The target was a glutaredoxin domain-containing protein from Aquirhabdus: MNRPSFSTVVLILLVSFGAYHWWNKQHAQTLIAQNDSTQDMDSVRANNAARQGREVIHLYTATWCGYCKHLKASLDASGAPYLDHDVENSVEGKRYAEENHISGVPVTVVGHETVDGLDVDRLQSVFYHAGYDVKGLEM

The starting binder was a nanobody, numbered here sequentially along its chain: QVQLVESGGGLVQAGDSLRLSCAASGRTYSIDSMGWFRQAPGKERERVASIILIGDTTDYADSVKGRFTISRDNAKRTLYLQMNTLKPEDTAVYYCAAPAISGVIYWGQGTQVTVSS

The predicted pose of the binder on its target:
């Protein structure tokens, strides 16, 4: 009665092993779900702006472009969401660059307005009409 | 406006080194990054190295990383590409490029690099 059989010990180990793996599986699925949601944060912010009737900011950029980096940093610091379309590596960026025969980057599109380069006065006006007060655009 | 002129190309053997130069003139204060691109016959142009001038942040294509080094001399307004351990696959026309504050990308005319086996 006080000495469990070999079959009883094996059954306890199998049940414990199964519960451990089930628990680890649930934990791993939670971590995967959290990681997926953080990867979409810029898209969520852009979709929320669209739902509020605000124009969405579209940027067409390249990773080696210093003015593109500066523009994105200014938008990030100002809390203005945008969709970043890499013209070398993204499907939409490559499509836009070819279809519009762009001569360079950045290109900013908000509604019907298109701004080439870091034209600070035009960018400030376009962003203001989209509902954002973007600071730090001047170099 | 900005003018870019490349030099230093030539015919070399596999394993050799070359140094390319890109002389910039004109309104160069409007440039905050530069890059080296190459185009082999029948292939699309590809970026091989770039530098953001504030902070000297560099980036390299995987195919040249560890063999090529981008650098600059501000006093001479010159960008360099040091190409070591050259391979026949590096044979291409090499271009210097710079995006301006206007959004326009300025390109040089290119310099031929030919690496024989």

The site comprised the target's Trp64 and Cys65, the helix beginning with Gly66 and Tyr67, and two nearby stretches, Ser103 to Pro106 and Asp116 to Asp119. At the start, the binder's Phe37, Arg47, Ser50, Pro99 and Ile105 lay against Trp64, its CDR1 loop met Gly66 and Tyr67, and its CDR3 loop made backbone hydrogen bonds to both stretches. All structures and effects on binding described here were computed, not measured.

The first step changed three residues in the binder's CDR3, proline 99 to isoleucine, glycine 103 to proline and valine 104 to asparagine, and was predicted to be advantageous. Ile99 kept the contact with the target's Trp64 and also reached Cys65. Pro103 retained the backbone hydrogen bond to the target's Val105 while resting against Asp116 and Gly117, and Asn104 bonded to the target's Ser103. Hydrogen bonds shifted elsewhere, with some lost. Proline may have stiffened the loop, but no mutation could be credited alone. All three were carried forward.

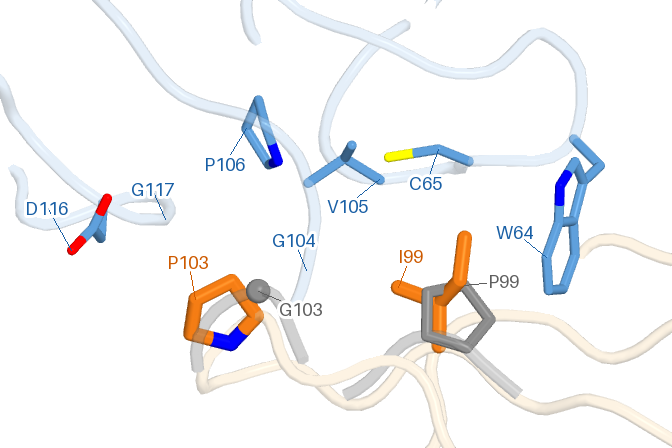
Glycine 103 to proline and proline 99 to isoleucine near the target's Trp64, Cys65 and Val105, with old side chains gray, new ones orange and target residues blue. The close-ups each come from a single predicted structure, whose polar contacts are dashed; the text follows the consensus of the predictions, so the two can differ.

Next, alanine 98 to methionine and serine 102 to asparagine, both in CDR3, gave a predicted gain and were kept. Position 98 only grazed the target's Trp64 before and after, and neither residue at 102 held a stable contact, so their own contacts did not explain the result. Elsewhere, the binder's Ile52 came to touch Trp64, and its Ile105 met the target's Val105.

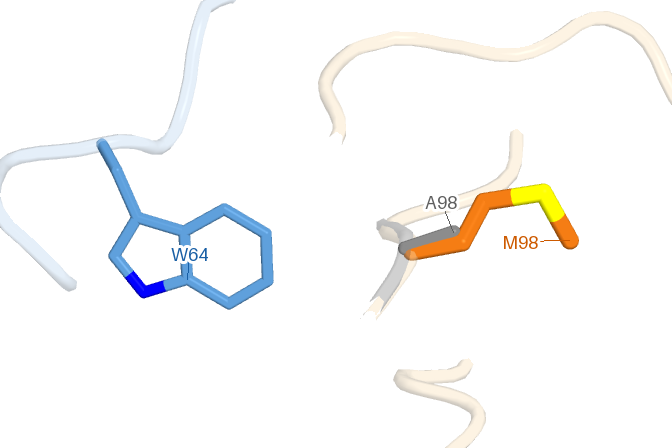
Alanine 98 to methionine beside the target's Trp64.

Aspartate 32 to glutamate in CDR1, serine 50 to aspartate in CDR2 and isoleucine 105 to leucine in CDR3 were together computed to be strongly unfavorable. Glu32 preserved the hydrogen bonds to the target's Gly66 and Tyr67 backbone. Leu105 stayed on Trp64 but lost the target's Gly104 and Val105, and the binder's Arg47 left Trp64. Asp50 put a charge against the tryptophan ring, possibly a costly place to shed water. The set was dropped.

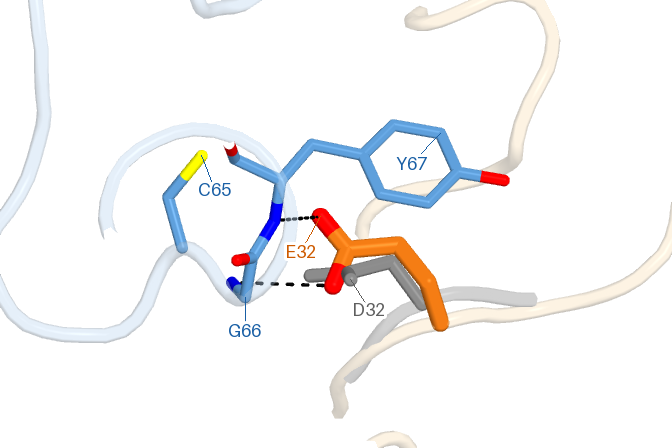
Aspartate 32 to glutamate, overlaid near the target's Cys65, Gly66 and Tyr67.

A large predicted loss followed from isoleucine 99 to valine with proline 103 to glycine. The shorter Val99 still met the target's Trp64 but no longer reached Cys65. Gly103 made a backbone hydrogen bond to the target's Val105 but gave up proline's contact with Gly117. Less buried surface and a more flexible loop were plausible causes.

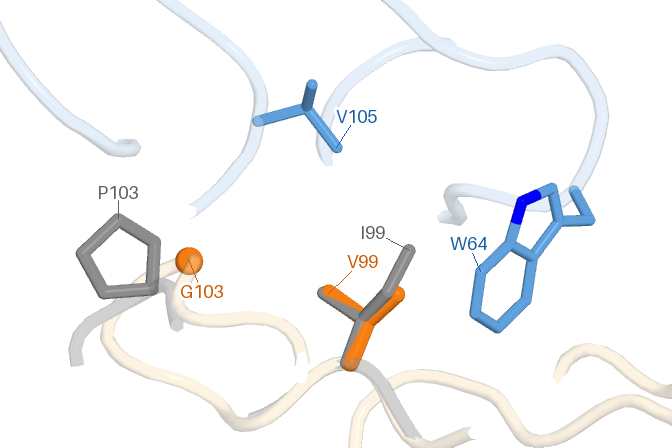
Proline 103 to glycine and isoleucine 99 to valine, overlaid near the target's Trp64 and Val105.

Changing isoleucine 99 to proline and isoleucine 101 to proline was predicted to be severely damaging. The isoleucines had covered the target's Trp64, Cys65 and Tyr67, and the variant could not be placed reliably on the target. With Pro103 already present, two more prolines may have overconstrained CDR3.

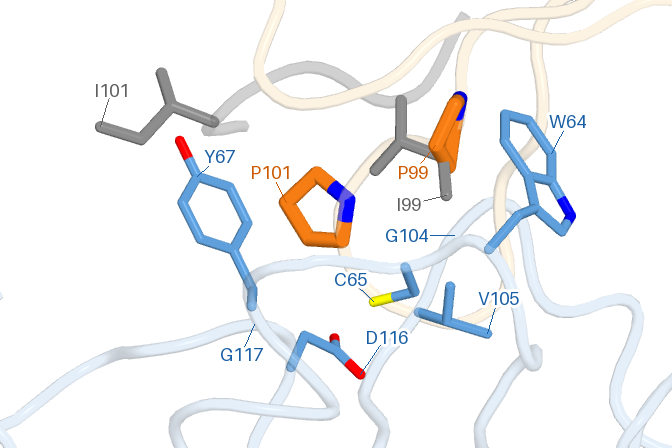
Isoleucines 99 and 101 to proline, laid onto the earlier pose by the target's Trp64, Cys65 and Tyr67.

Isoleucine 101 to leucine, made alone, was predicted to be tolerated, with little difference from the best design so far. Ile101 had leaned on the target's Tyr67, whereas Leu101 found no lasting partner, and the binder's Asp32 also stopped lying against Tyr67. The isoleucine's contact therefore seemed to matter little. Leucine was not adopted.

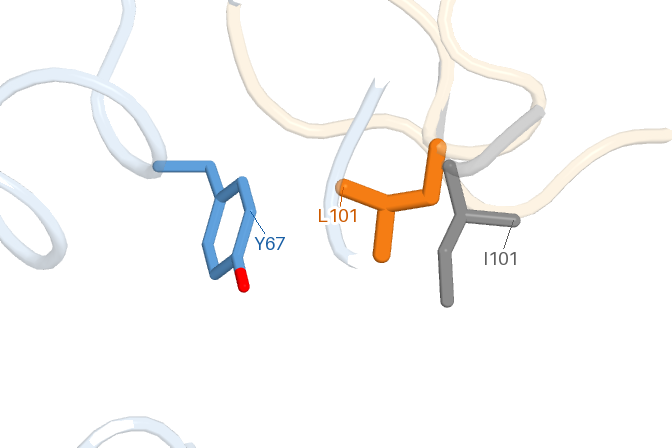
Isoleucine 101 to leucine beside the target's Tyr67.

At the same position, isoleucine 101 to tyrosine was computed to be favorable. The new ring only brushed the target's Tyr67, but its neighbors engaged that residue: the binder's Ile99 settled against it, and Asn102 added both side-chain contact and a hydrogen bond from its backbone. Asn104 lost its bond to the target's Ser103. The benefit appeared indirect, perhaps a better arrangement of the loop, and Tyr101 joined the best design so far.

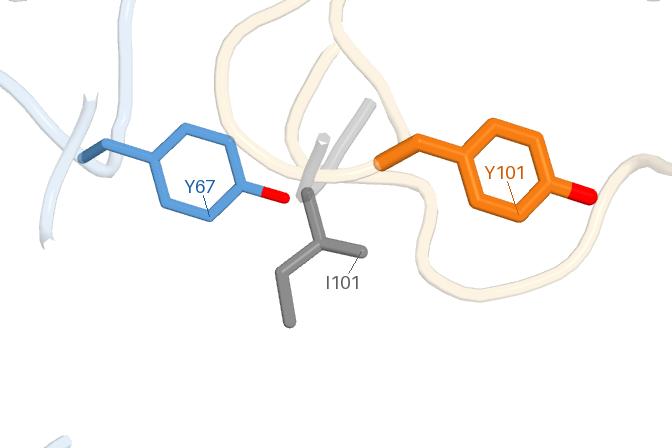
Isoleucine 101 to tyrosine beside the target's Tyr67.

The step combining proline 103 to isoleucine and isoleucine 105 to valine brought a large predicted loss. Ile103 kept the backbone bond to the target's Val105 and the contacts with Asp116 and Gly117, but no longer nestled against Gly104 and Val105. The smaller valine at binder position 105 lost those same target residues. Several contacts with Tyr67 also disappeared, suggesting that a looser fit here disturbed the rest of the loop.

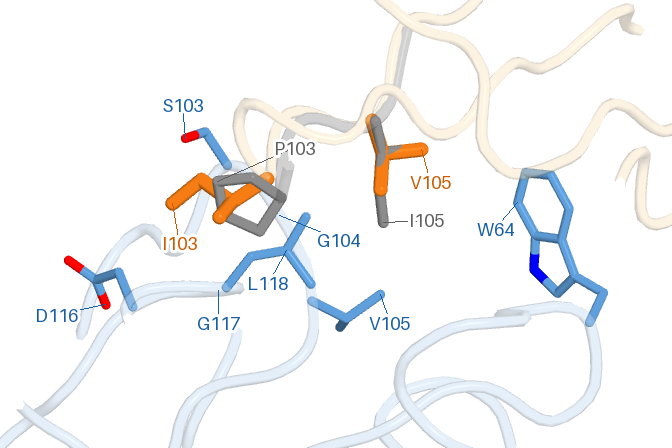
Proline 103 to isoleucine and isoleucine 105 to valine by the target's Trp64, Gly104, Val105 and Gly117.

In CDR1, aspartate 32 to leucine with methionine 34 to phenylalanine was predicted to be highly damaging. Leu32 still touched the target's Tyr67, but its hydrocarbon side chain could not replace aspartate's hydrogen bonds to the Gly66 and Tyr67 backbone. The first turn of a helix has exposed amide groups that suit a carboxylate, which may account for the loss. Position 34 remained at the fringe of Trp64.

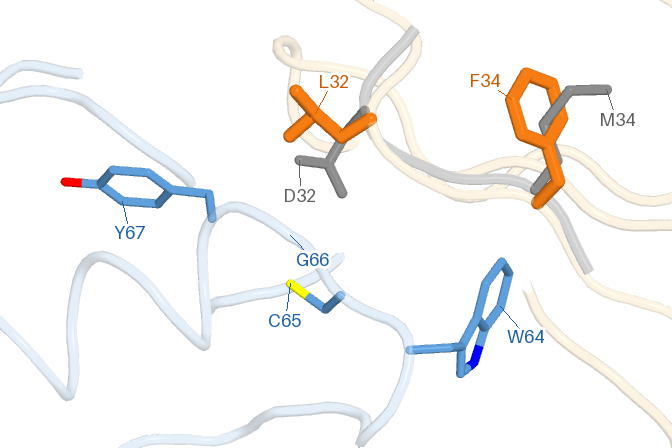
Aspartate 32 to leucine and methionine 34 to phenylalanine near the target's Trp64, Gly66 and Tyr67.

Serine 50 to phenylalanine, asparagine 104 to glutamate and isoleucine 105 to phenylalanine were jointly computed to be very unfavorable. Phe50 made fuller contact with the target's Trp64, Phe105 kept isoleucine's partners and added the target's Ser103, and position 104 stayed marginal. The binder's Arg47 also gained a salt bridge to Glu88. However, Ile99 and Asn102 came away from the target's Tyr67, so the added bulk may have displaced CDR3.

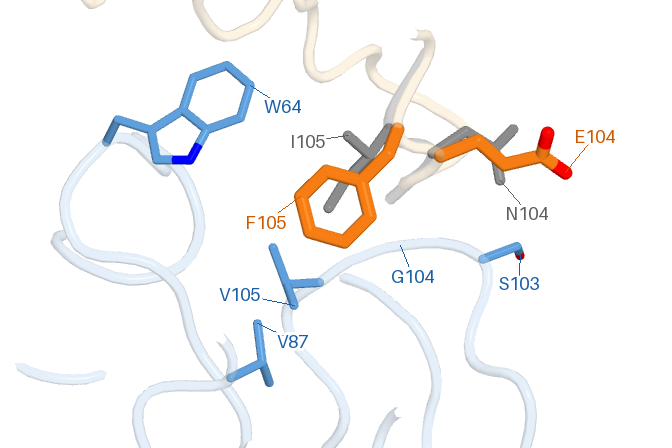
Isoleucine 105 to phenylalanine and asparagine 104 to glutamate near the target's Trp64, Ser103, Gly104 and Val105.

Another step made aspartate 32 to tryptophan, serine 33 to valine and alanine 97 to tryptophan, for a steep predicted loss. No dependable binding arrangement emerged. Asp32 and Ser33 had bonded to the target's backbone at Trp64, Gly66 and Tyr67, while Ala97 had sat directly against Trp64. Removing those polar groups and crowding the tryptophan were both possible explanations.

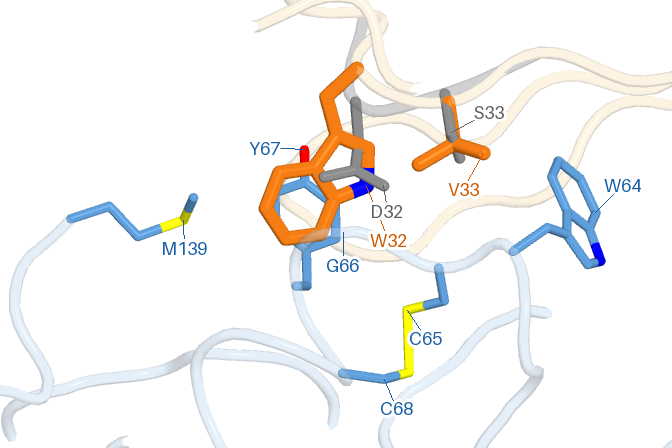
Aspartate 32 to tryptophan and serine 33 to valine, laid onto the earlier pose by the target's Trp64, Gly66 and Tyr67.

Aspartate 32 to histidine, paired with methionine 98 to tryptophan, was predicted to be severely damaging. The variant's position on the target was too uncertain to read contacts from. Histidine removed the negative charge facing the target's Gly66 and Tyr67, and tryptophan may have been too large for a position that had only skimmed Trp64.

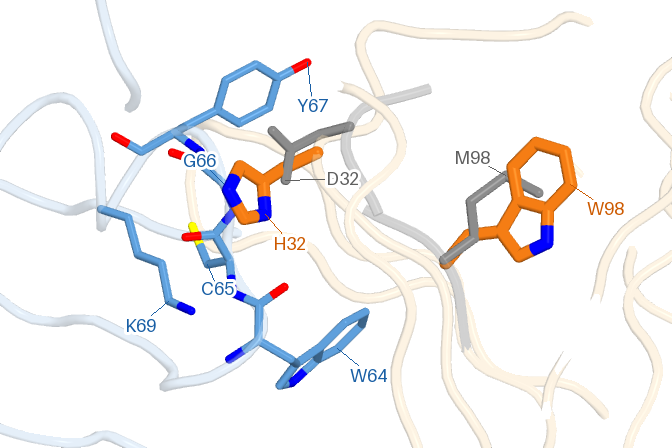
Aspartate 32 to histidine and methionine 98 to tryptophan, laid onto the earlier pose by the target's Trp64, Gly66 and Tyr67.

Three reversions, methionine 98 to alanine, asparagine 102 to serine and asparagine 104 to valine, were computed to be strongly unfavorable. In the best design so far, Asn102 spanned the target's Tyr67, Gly117 and Leu118, bonding to Tyr67 and the Leu118 backbone. Ser102 held none of these, and Pro103's backbone bond moved from the target's Val105 to Gly104. Positions 98 and 104 remained peripheral, making 102 the likeliest cause, though it was never changed alone.

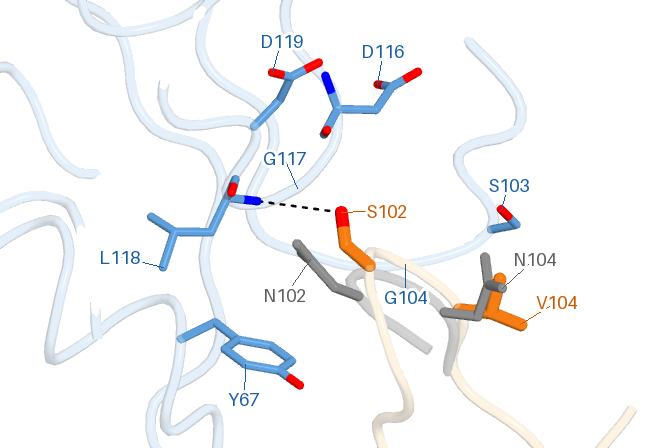
Asparagine 102 to serine and asparagine 104 to valine near the target's Tyr67, Ser103, Gly117 and Leu118.

A heavy predicted loss came with glycine 35 to asparagine, isoleucine 52 to valine and alanine 97 to valine, and the modelled complex became unreliable. Gly35 and Ala97 had bordered the target's Trp64, so larger side chains may have taken the room its ring needed. Valine also shortened position 52 in CDR2, which had reached the target's Trp64, Gly66 and Lys69.

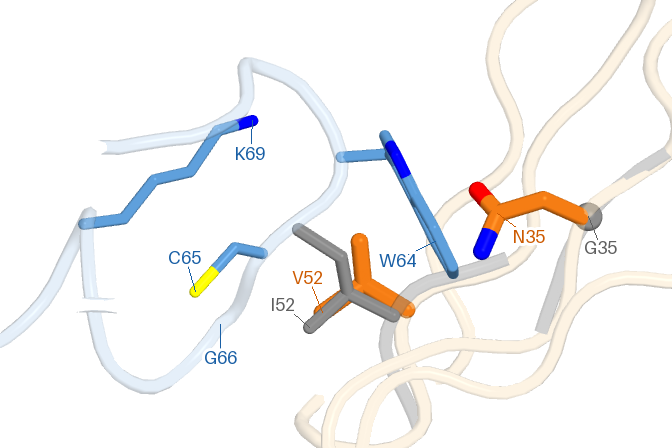
Isoleucine 52 to valine and glycine 35 to asparagine, laid onto the earlier pose by the target's Trp64, Gly66 and Lys69.

Serine 33 to glutamine with proline 103 to phenylalanine was predicted to be very damaging, and no trustworthy placement was found. Ser33 had bonded to the target's Trp64 backbone, and Pro103 had fitted against Gly104, Val105, Asp116 and Gly117. Both sat close to the target's main chain, where larger residues probably had little space.

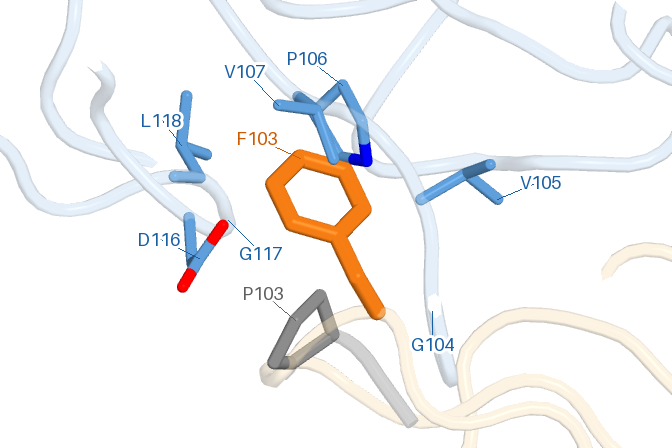
Proline 103 to phenylalanine, laid onto the earlier pose by the target's Gly104, Val105, Asp116 and Gly117.

The overall best design was the one completed by isoleucine 101 to tyrosine: QVQLVESGGGLVQAGDSLRLSCAASGRTYSIDSMGWFRQAPGKERERVASIILIGDTTDYADSVKGRFTISRDNAKRTLYLQMNTLKPEDTAVYYCAMIAYNPNIYWGQGTQVTVSS

It carried Met98, Ile99, Tyr101, Asn102, Pro103 and Asn104, all in CDR3. It was predicted to be far better than the start, with a confidently modelled interface that included a salt bridge from the framework's Glu44 to the target's Lys94.

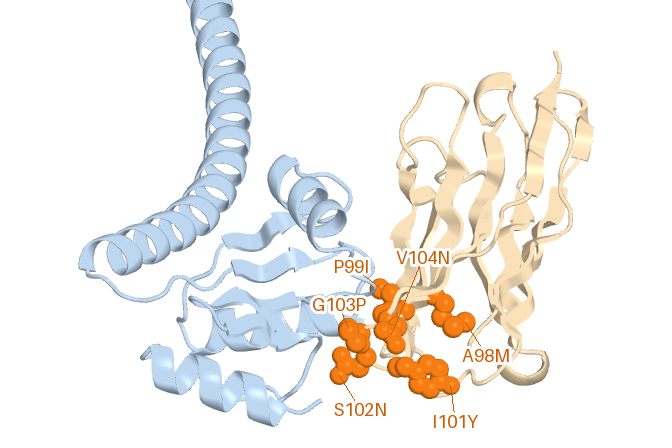
The whole final complex, with the target pale blue, the binder pale orange and side chains differing from the start as orange spheres.

For this target, the predictions favored a close-fitting pocket around Trp64, lined by the binder's Phe37, Arg47 and isoleucines 52, 99 and 105, with small residues at 33, 35, 50 and 97. They favored aspartate at 32, facing the backbone of the target's Gly66 and Tyr67. In CDR3, they favored asparagine at 102 between the target's Tyr67 and Leu118, tyrosine at 101 in an apparently supporting role, and proline at 103, with the backbones of 103 and 105 bonded to the target's Val105 and Ser103. They disfavored replacing Asp32 or Pro103, shortening the isoleucines of the pocket, adding bulk or charge beside Trp64, and putting further prolines in CDR3. Most of these preferences came from combined mutations, so they were firmer for the groups than for any single residue.